Q: The target is a Pseudomonas protein containing a colicin D immunity protein domain, and the binder is a nanobody.

Target sequence: MTIDNLIEHLDRFVSGSNISVQWAKDTETLLDEIEENEGFGKFENLFDELQEKLSLYRPGGGDHLIDEFEMKLFCLRVVSALLEER

Starting nanobody: QVQLQESGGGLVQPGGSLRLSCAASGFSISEDVMSWVRQAPGEGREWVSSIIVDGSIIYYADSVKGRFTIARDNVKNTLYLLMDSLKSDDTAVYYCARSYVEGSVFKISWGQGTQVTVSS

The two are predicted to dock like this:
């Protein structure tokens, strides 16, 4: 429910072997909870982009889809941005 | 112009060690997410390790954790991957990658790669 919880959730995906679509659904749920409880605030553009990437995420990729490799690199950009703004 | 040049690959026996280098020019490696990525023959690309935010945050894939060490030298503008306890599964071309945003578009720049072969 907090940005720290989101960071931890992203960290586990980047480092771990769980690349399932369920991870992406859980991440979307975390973002919905943040928006409902606090709003996105200064991270609105960043989180909007993350939501878009998550909606296109599929392990193994495909036409117009994002694979786990690309998703991990984007998650690292998100974590970097969140840590720099705190 | 932006360039990434990997070096340090080679043939090594299982259990051996190598140090890879990635010399960067045209940008400062301290300002972007820097990563090592590998691709084995006939396989997709595999993320290996990244260093972000002034070097204080480091990530490793579970498959290399405890064996590989990422480091950077901001004075030389060079990224390193120290590989210990190498296994045959580590055989791959290793690439240095820069992740950045340009014009609100997320982009990745790649080096040309350096071959690591672990064979008895």
């Amino acid at each position: 429910m907090t940005i720290d919880n989101l960071i931890e959730h992203l960290d586990r995906f980047v480092s771990g072997s769980n690349i399932s679509v369920q991870w992406a659904k859980d991440t979307e749920t975390l973002l919905d909870e943040i928006e409902e409880n606090e709003g996105f605030g200064k991270f609105e553009n960043l989180f909007d982009e993350l939501q878009e990437k998550l909606s296109l995420y599929r392990p193994g990729g495909g036409d117009h889809l994002i694979d786990e490799f690309e998703m991990k690199l984007f998650c690292l950009r998100v974590v970097s941005a969140l840590l720099e703004e705190r | 112009q932006v360039q990434l040049q990997e070096s340090g690959g080679g043939l090594v026996q299982p259990g051996g060690s190598l140090r890879l280098s990635c010399a960067a020019s045209g940008f400062s490696i301290s300002e972007d997410v820097m990563s090592w990525v590998r691709q084995a023959p006939g396989e997709g690309r595999e993320w290996v390790s990244s260093i972000i935010v002034d070097g204080s945050i480091i990530y490793y894939a579970d498959s290399v954790k405890g064996r590989f060490t990422i480091a950077r030298d901001n004075v030389k503008n060079t990224l390193y991957l120290l590989m210990d306890s190498l296994k045959s599964d580590d055989t791959a071309v290793y690439y240095c990658a820069r992740s950045y945003v340009e014009g609100s578009v997320f982009k990745i720049s790649w080096g040309q790669g350096t071959q690591v072969t672990v064979s008895s």

How does this design sit on the target?

A: All structures and binding outcomes here are computed, and none has been measured. Numbering is sequential along each chain, with no antibody scheme.

The nanobody lies against a helical surface. Its framework residues Val37, Arg45 and Trp110 gather around target Phe69. In CDR2, Tyr59 hydrogen-bonds to target Asp11, while Ile52 and Val53 meet target Ser80. Val33 in CDR1 touches target Leu76, and CDR3 covers target Leu73, Phe74 and Arg77.

Q: Does changing binder Ile52 to Leu, Ser99 to Asp and Val105 to Arg together cost any binding?

A: No, it gains predicted binding, and this mutant becomes the parent sequence. Leu52 keeps target Ser80 and also reaches Leu76, while binder Val53 gains a backbone hydrogen bond to that serine. Asp99 only grazes the target, and Arg105 sits near the like charge of target Lys53. Better CDR2 seating may explain the gain, but no substitution can be credited alone.

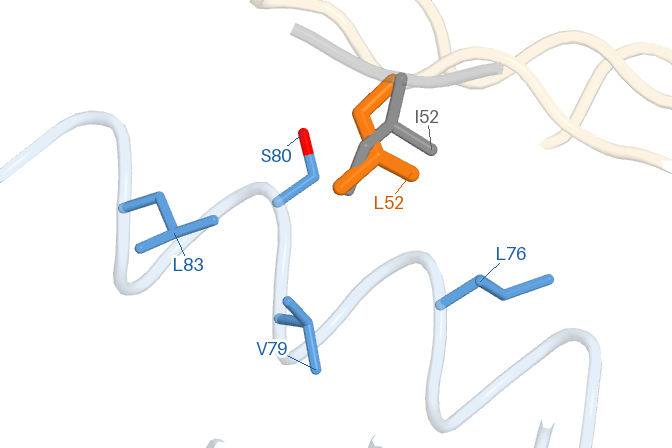
Binder Ile52 to Leu, with the old side chain gray, the new one orange, and target Leu76, Val79, Ser80 and Leu83 blue. Only one of the repeated predictions is pictured each time, with dashes for its possible hydrogen bonds; the text follows the consensus of the predictions, so the two can differ.

Q: Does Val101 to Leu retain, exceed or fall short of the parent sequence's binding?

A: It exceeds it by a wide predicted margin and is carried forward. In the parent sequence, this CDR3 valine only brushes target Arg77. Leucine rests against both Arg77 and Leu46 of the target, and binder Ser104 gains a hydrogen bond to target Asn45. The extra carbon probably lets it bury nonpolar surface beyond valine's reach.

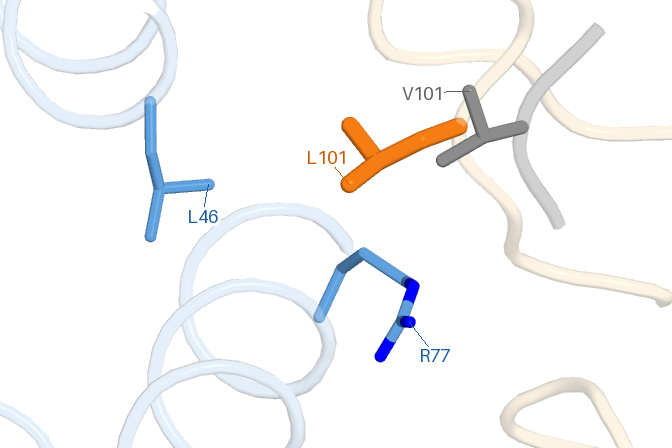
Binder Val101 to Leu, beside target Leu46 and Arg77.

Q: With Tyr59 to Asn, does the nanobody bind more tightly or more loosely?

A: Far more loosely, by prediction, so tyrosine stays. Tyr59 hydrogen-bonds to target Asp11 and lies against target Leu76. The mutant cannot be placed reliably, so its contacts are unknown, but asparagine is plausibly too short to do both jobs.

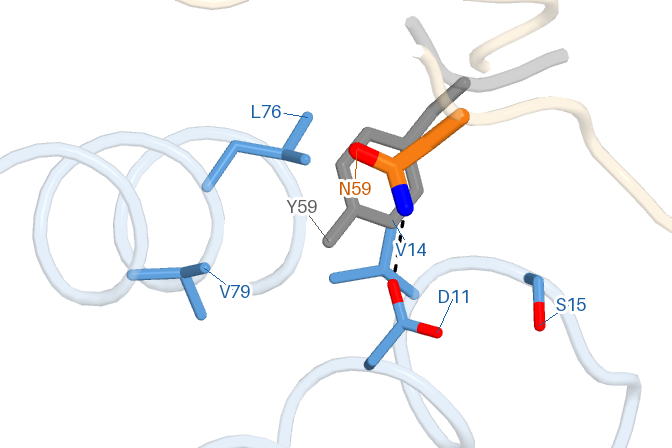
Binder Tyr59 to Asn, with target Asp11, Val14 and Leu76.

Q: Is Ser35 to Ala a gain, a loss or neutral?

A: A predicted gain, and it joins the parent sequence. Either side chain at this CDR1 position scarcely reaches target Leu73. Elsewhere, binder Val33 leaves target Leu76 and binder Ser104 loses its hydrogen bond, so the contacts do not explain the improvement.

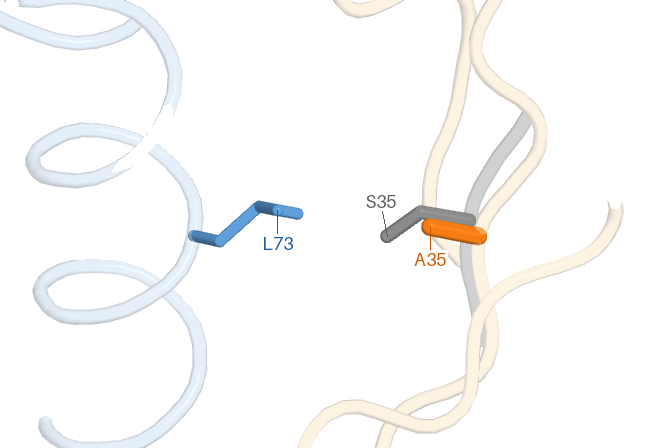
Binder Ser35 to Ala, near target Leu73.

Q: What is the verdict on Glu31 to Gln, Ala35 to Asp and Phe106 to Tyr together: tighter, looser or the same?

A: Looser in the model, so none is kept. Position 31 stays at the fringe of target Arg77, and Asp35 brings a charge near target Leu73 and Leu76. In CDR3, Tyr106 keeps the backbone hydrogen bond to target Glu49 and picks up Leu73, but loses packing against target residues including Leu46 and Lys53. Either new polar group, on Asp35 or Tyr106, could suit these greasy surroundings poorly, and their effects cannot be separated.

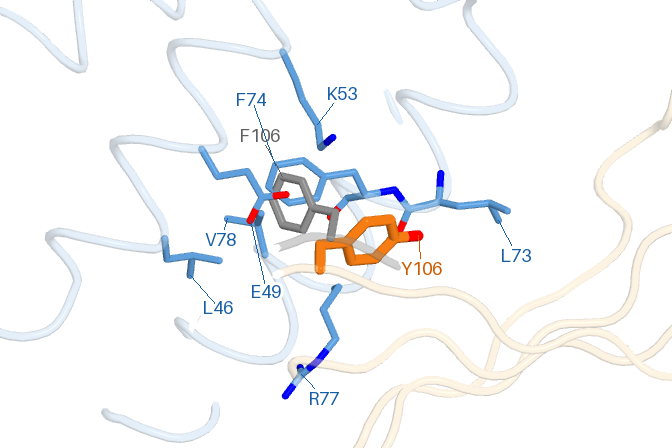
Binder Phe106 to Tyr, among target Leu46, Glu49, Lys53, Leu73, Phe74 and Arg77.

Q: Which binds more tightly, the Val33 to Ile mutant or the parent sequence?

A: The parent sequence, by a large computed margin. Isoleucine keeps valine's contact with target Arg77 and adds Ser80. However, binder Val53 loses its hydrogen bond to that serine and its contact with target Glu84, and binder Leu52 leaves target Leu76. The added bulk seems to push the neighbouring CDR2 out of place.

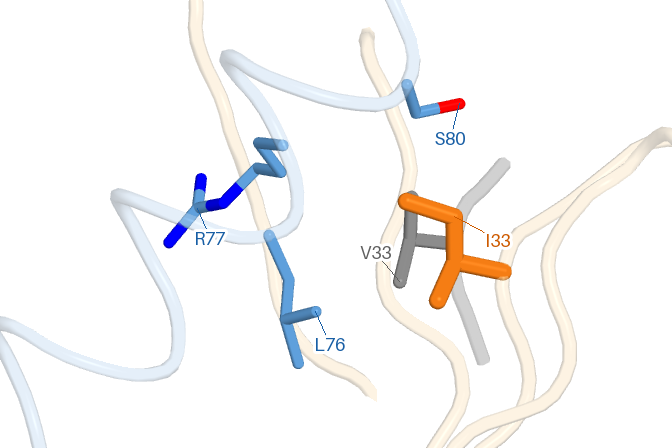
Binder Val33 to Ile, beside target Leu76, Arg77 and Ser80.

Q: Is there a cost to Asp99 to Ser?

A: Yes, predicted binding drops, and the substitution is set aside. Both side chains at this CDR3 position touch target Leu73, and serine even adds a hydrogen bond to its backbone. The contacts give no clear reason for the loss, though the smaller serine may fill the space less well.

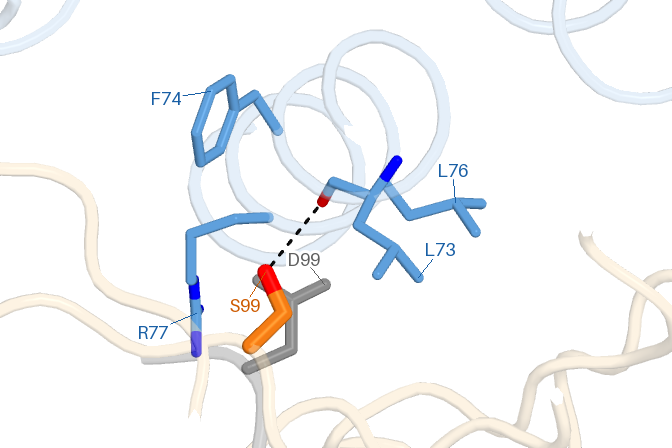
Binder Asp99 to Ser, with target Leu73, Phe74, Leu76 and Arg77.

Q: Does Val33 to Phe match the parent sequence's binding, exceed it or fall short?

A: It is predicted to fall far short. Valine sits against target Arg77, whereas the mutant has no dependable pose. As with isoleucine, the likely trouble is too little room for a larger side chain.

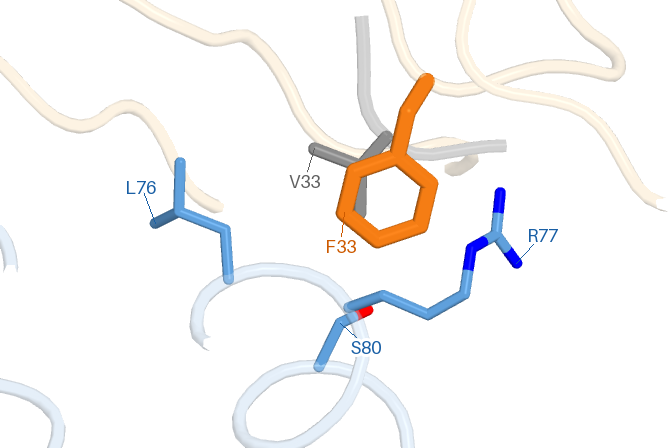
Binder Val33 to Phe, near target Leu76, Arg77 and Ser80.

Q: Does the Ser50 to Val mutant hold the target more tightly or more loosely?

A: More loosely, as modelled, so serine remains. This CDR2 serine lies just at the edge of target Leu73 and Leu76. Valine makes firmer contact with Leu73, but the nanobody shifts, and its Trp47 and Leu52 both come away from target Leu76. The branched side chain may gain its local contact at the expense of the wider fit.

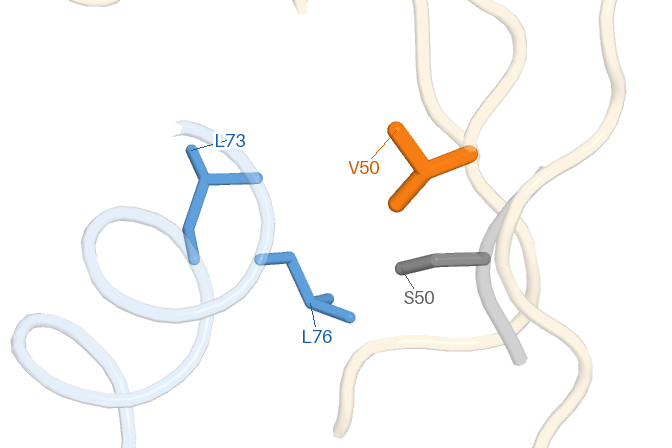
Binder Ser50 to Val, beside target Leu73 and Leu76.

Q: How would you label Leu101 to Met: gain, loss or neutral?

A: A predicted loss, so leucine stays. Methionine still meets target Leu46 but gives up Arg77. Both side chains are hydrophobic, which suggests that shape matters: leucine's forked tip may span those target residues better than a flexible, unbranched chain.

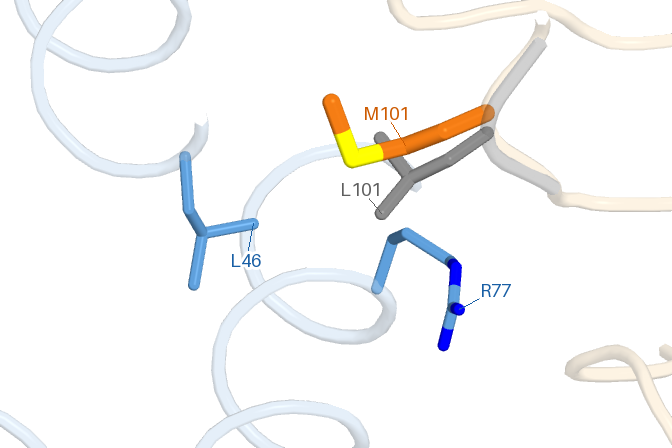
Binder Leu101 to Met, with target Leu46 and Arg77.

Q: Tighter, looser or the same for Leu52 to Gln?

A: Much looser, by prediction. Glutamine trades leucine's packing against target Leu76 and Ser80 for a hydrogen bond to that serine. The nanobody moves, its Val33 leaves target Arg77, and its Val53 loses the backbone hydrogen bond. The new polar contact apparently cannot replace the nonpolar fit.

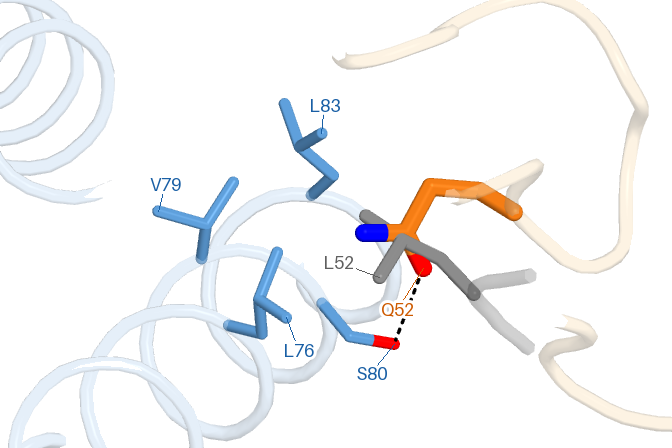
Binder Leu52 to Gln, among target Leu76, Val79, Ser80 and Leu83.

Q: Between Tyr59 to Met and the parent sequence, which binds more tightly?

A: The predictions strongly favor the parent sequence. Methionine touches target Asp11, Val14 and Leu76, but has no hydroxyl to hydrogen-bond with Asp11. Binder Val33 and Leu52 also lose contacts. Together with the asparagine result, this suggests that the site needs tyrosine's combination of a rigid ring and a polar tip.

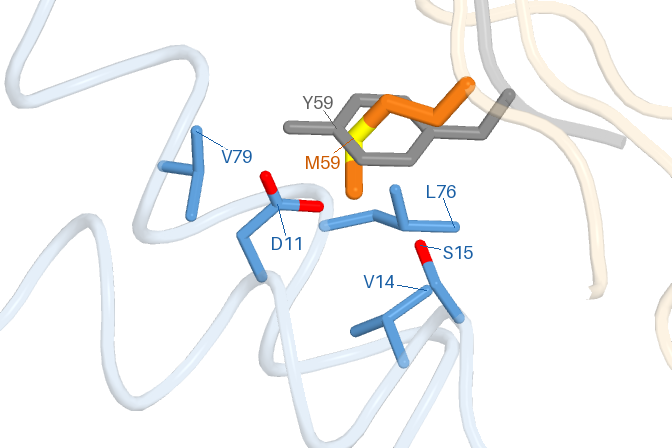
Binder Tyr59 to Met, near target Asp11, Val14 and Leu76.

Q: Does Asp99 to Leu give up any binding?

A: No, predicted binding improves, and this becomes the parent sequence. Aspartate rests only against target Leu73, while leucine extends to Leu76 and Arg77 as well. Nearby contacts rearrange, with binder Ser50 meeting target Leu76 as binder Leu52 leaves it. Since serine does worse than aspartate and leucine does better, filling this space probably matters more than offering target Arg77 an opposite charge.

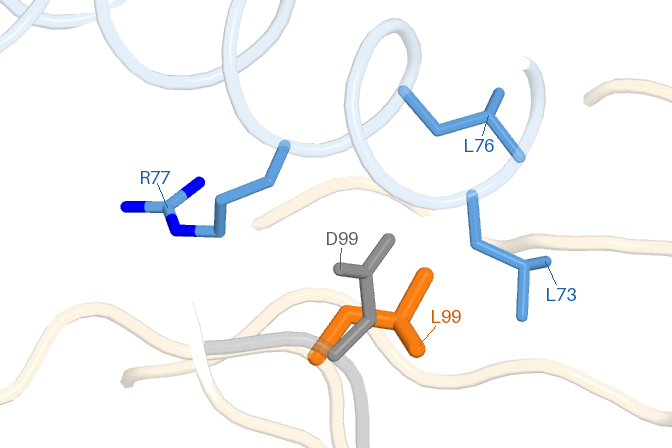
Binder Asp99 to Leu, beside target Leu73, Leu76 and Arg77.

Q: Does Phe106 to His retain, exceed or fall short of that binding?

A: It falls far short in the predictions and is dropped. Phenylalanine nestles among target Lys53, Leu73, Phe74 and Arg77, with a backbone hydrogen bond to target Glu49. Histidine keeps only the Phe74 contact. Its smaller, more polar ring seems unable to fill this patch.

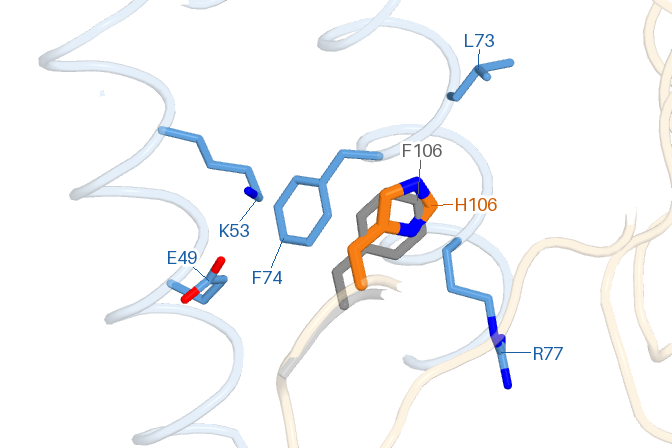
Binder Phe106 to His, among target Glu49, Lys53, Leu73, Phe74 and Arg77.

Q: With Leu99 now in the binder, does Val33 to Phe make binding tighter or looser?

A: Far looser again, as computed. Valine still touches target Arg77, and the mutant again has no trustworthy placement. The change at position 99 does not appear to make room for a ring here.

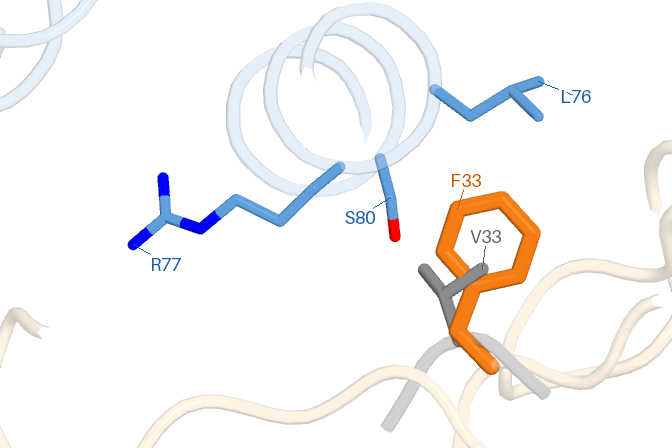
Binder Val33 to Phe, with target Leu76, Arg77 and Ser80.

Q: Are Ser50 to Met, Tyr59 to Asn and Leu101 to Trp together a gain, a loss or neutral?

A: A large predicted loss, so the parent sequence stands. There, Ser50 touches target Leu76, Tyr59 bonds to target Asp11, and Leu101 spans target Leu46 and Arg77. The mutant gives no reliable pose for comparison. Asn59 is very damaging alone in an earlier parent sequence and could suffice here, so little can be concluded about Met50 or Trp101.

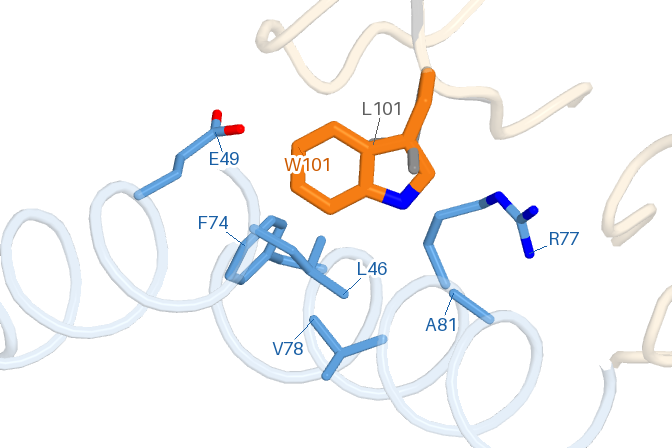
Binder Leu101 to Trp, with the mutant laid onto the earlier design's pose, near target Leu46, Glu49, Phe74 and Arg77.

Q: Which design is best overall?

A: The one carrying Ser35 to Ala, Ile52 to Leu, Ser99 to Leu, Val101 to Leu and Val105 to Arg. It is predicted to bind far better than the starting design, and its interface is modelled with confidence.

Final nanobody: QVQLQESGGGLVQPGGSLRLSCAASGFSISEDVMAWVRQAPGEGREWVSSILVDGSIIYYADSVKGRFTIARDNVKNTLYLLMDSLKSDDTAVYYCARLYLEGSRFKISWGQGTQVTVSS

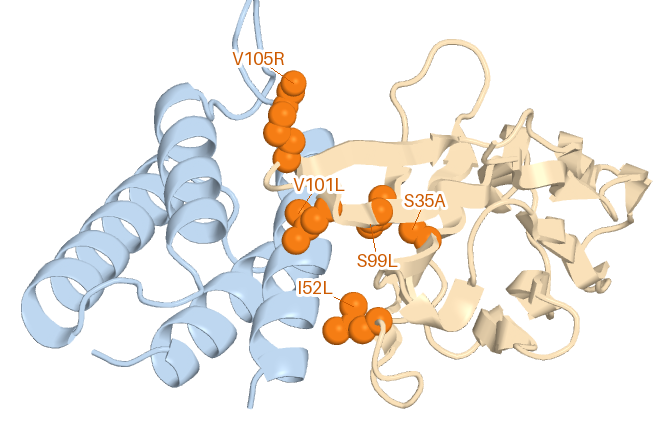
The whole final complex, with the target pale blue, the binder pale orange and the side chains that differ from the start as orange spheres.

Q: What does this target want from a binder?

A: The predictions favor well-fitted hydrophobic side chains over the target helix bearing Leu73, Phe74, Leu76 and Arg77. In the binder's CDR3, that means leucine at 99, leucine at 101 reaching across to target Leu46, and phenylalanine at 106. In CDR2, they favor leucine at 52, tyrosine at 59 bonded to target Asp11, and an intact backbone hydrogen bond from Val53 to target Ser80. The framework's Val37, Arg45, Trp47 and Trp110 cover target Phe69, though no substitution tests them.

Other binder positions do best in the models when kept small: valine at 33, alanine at 35 and serine at 50. The predictions argue against extra bulk at 33 or 50, polar replacements at 52, 99 or 106, and giving up Tyr59. They also disfavor adding a local contact when it unseats the neighbouring ones.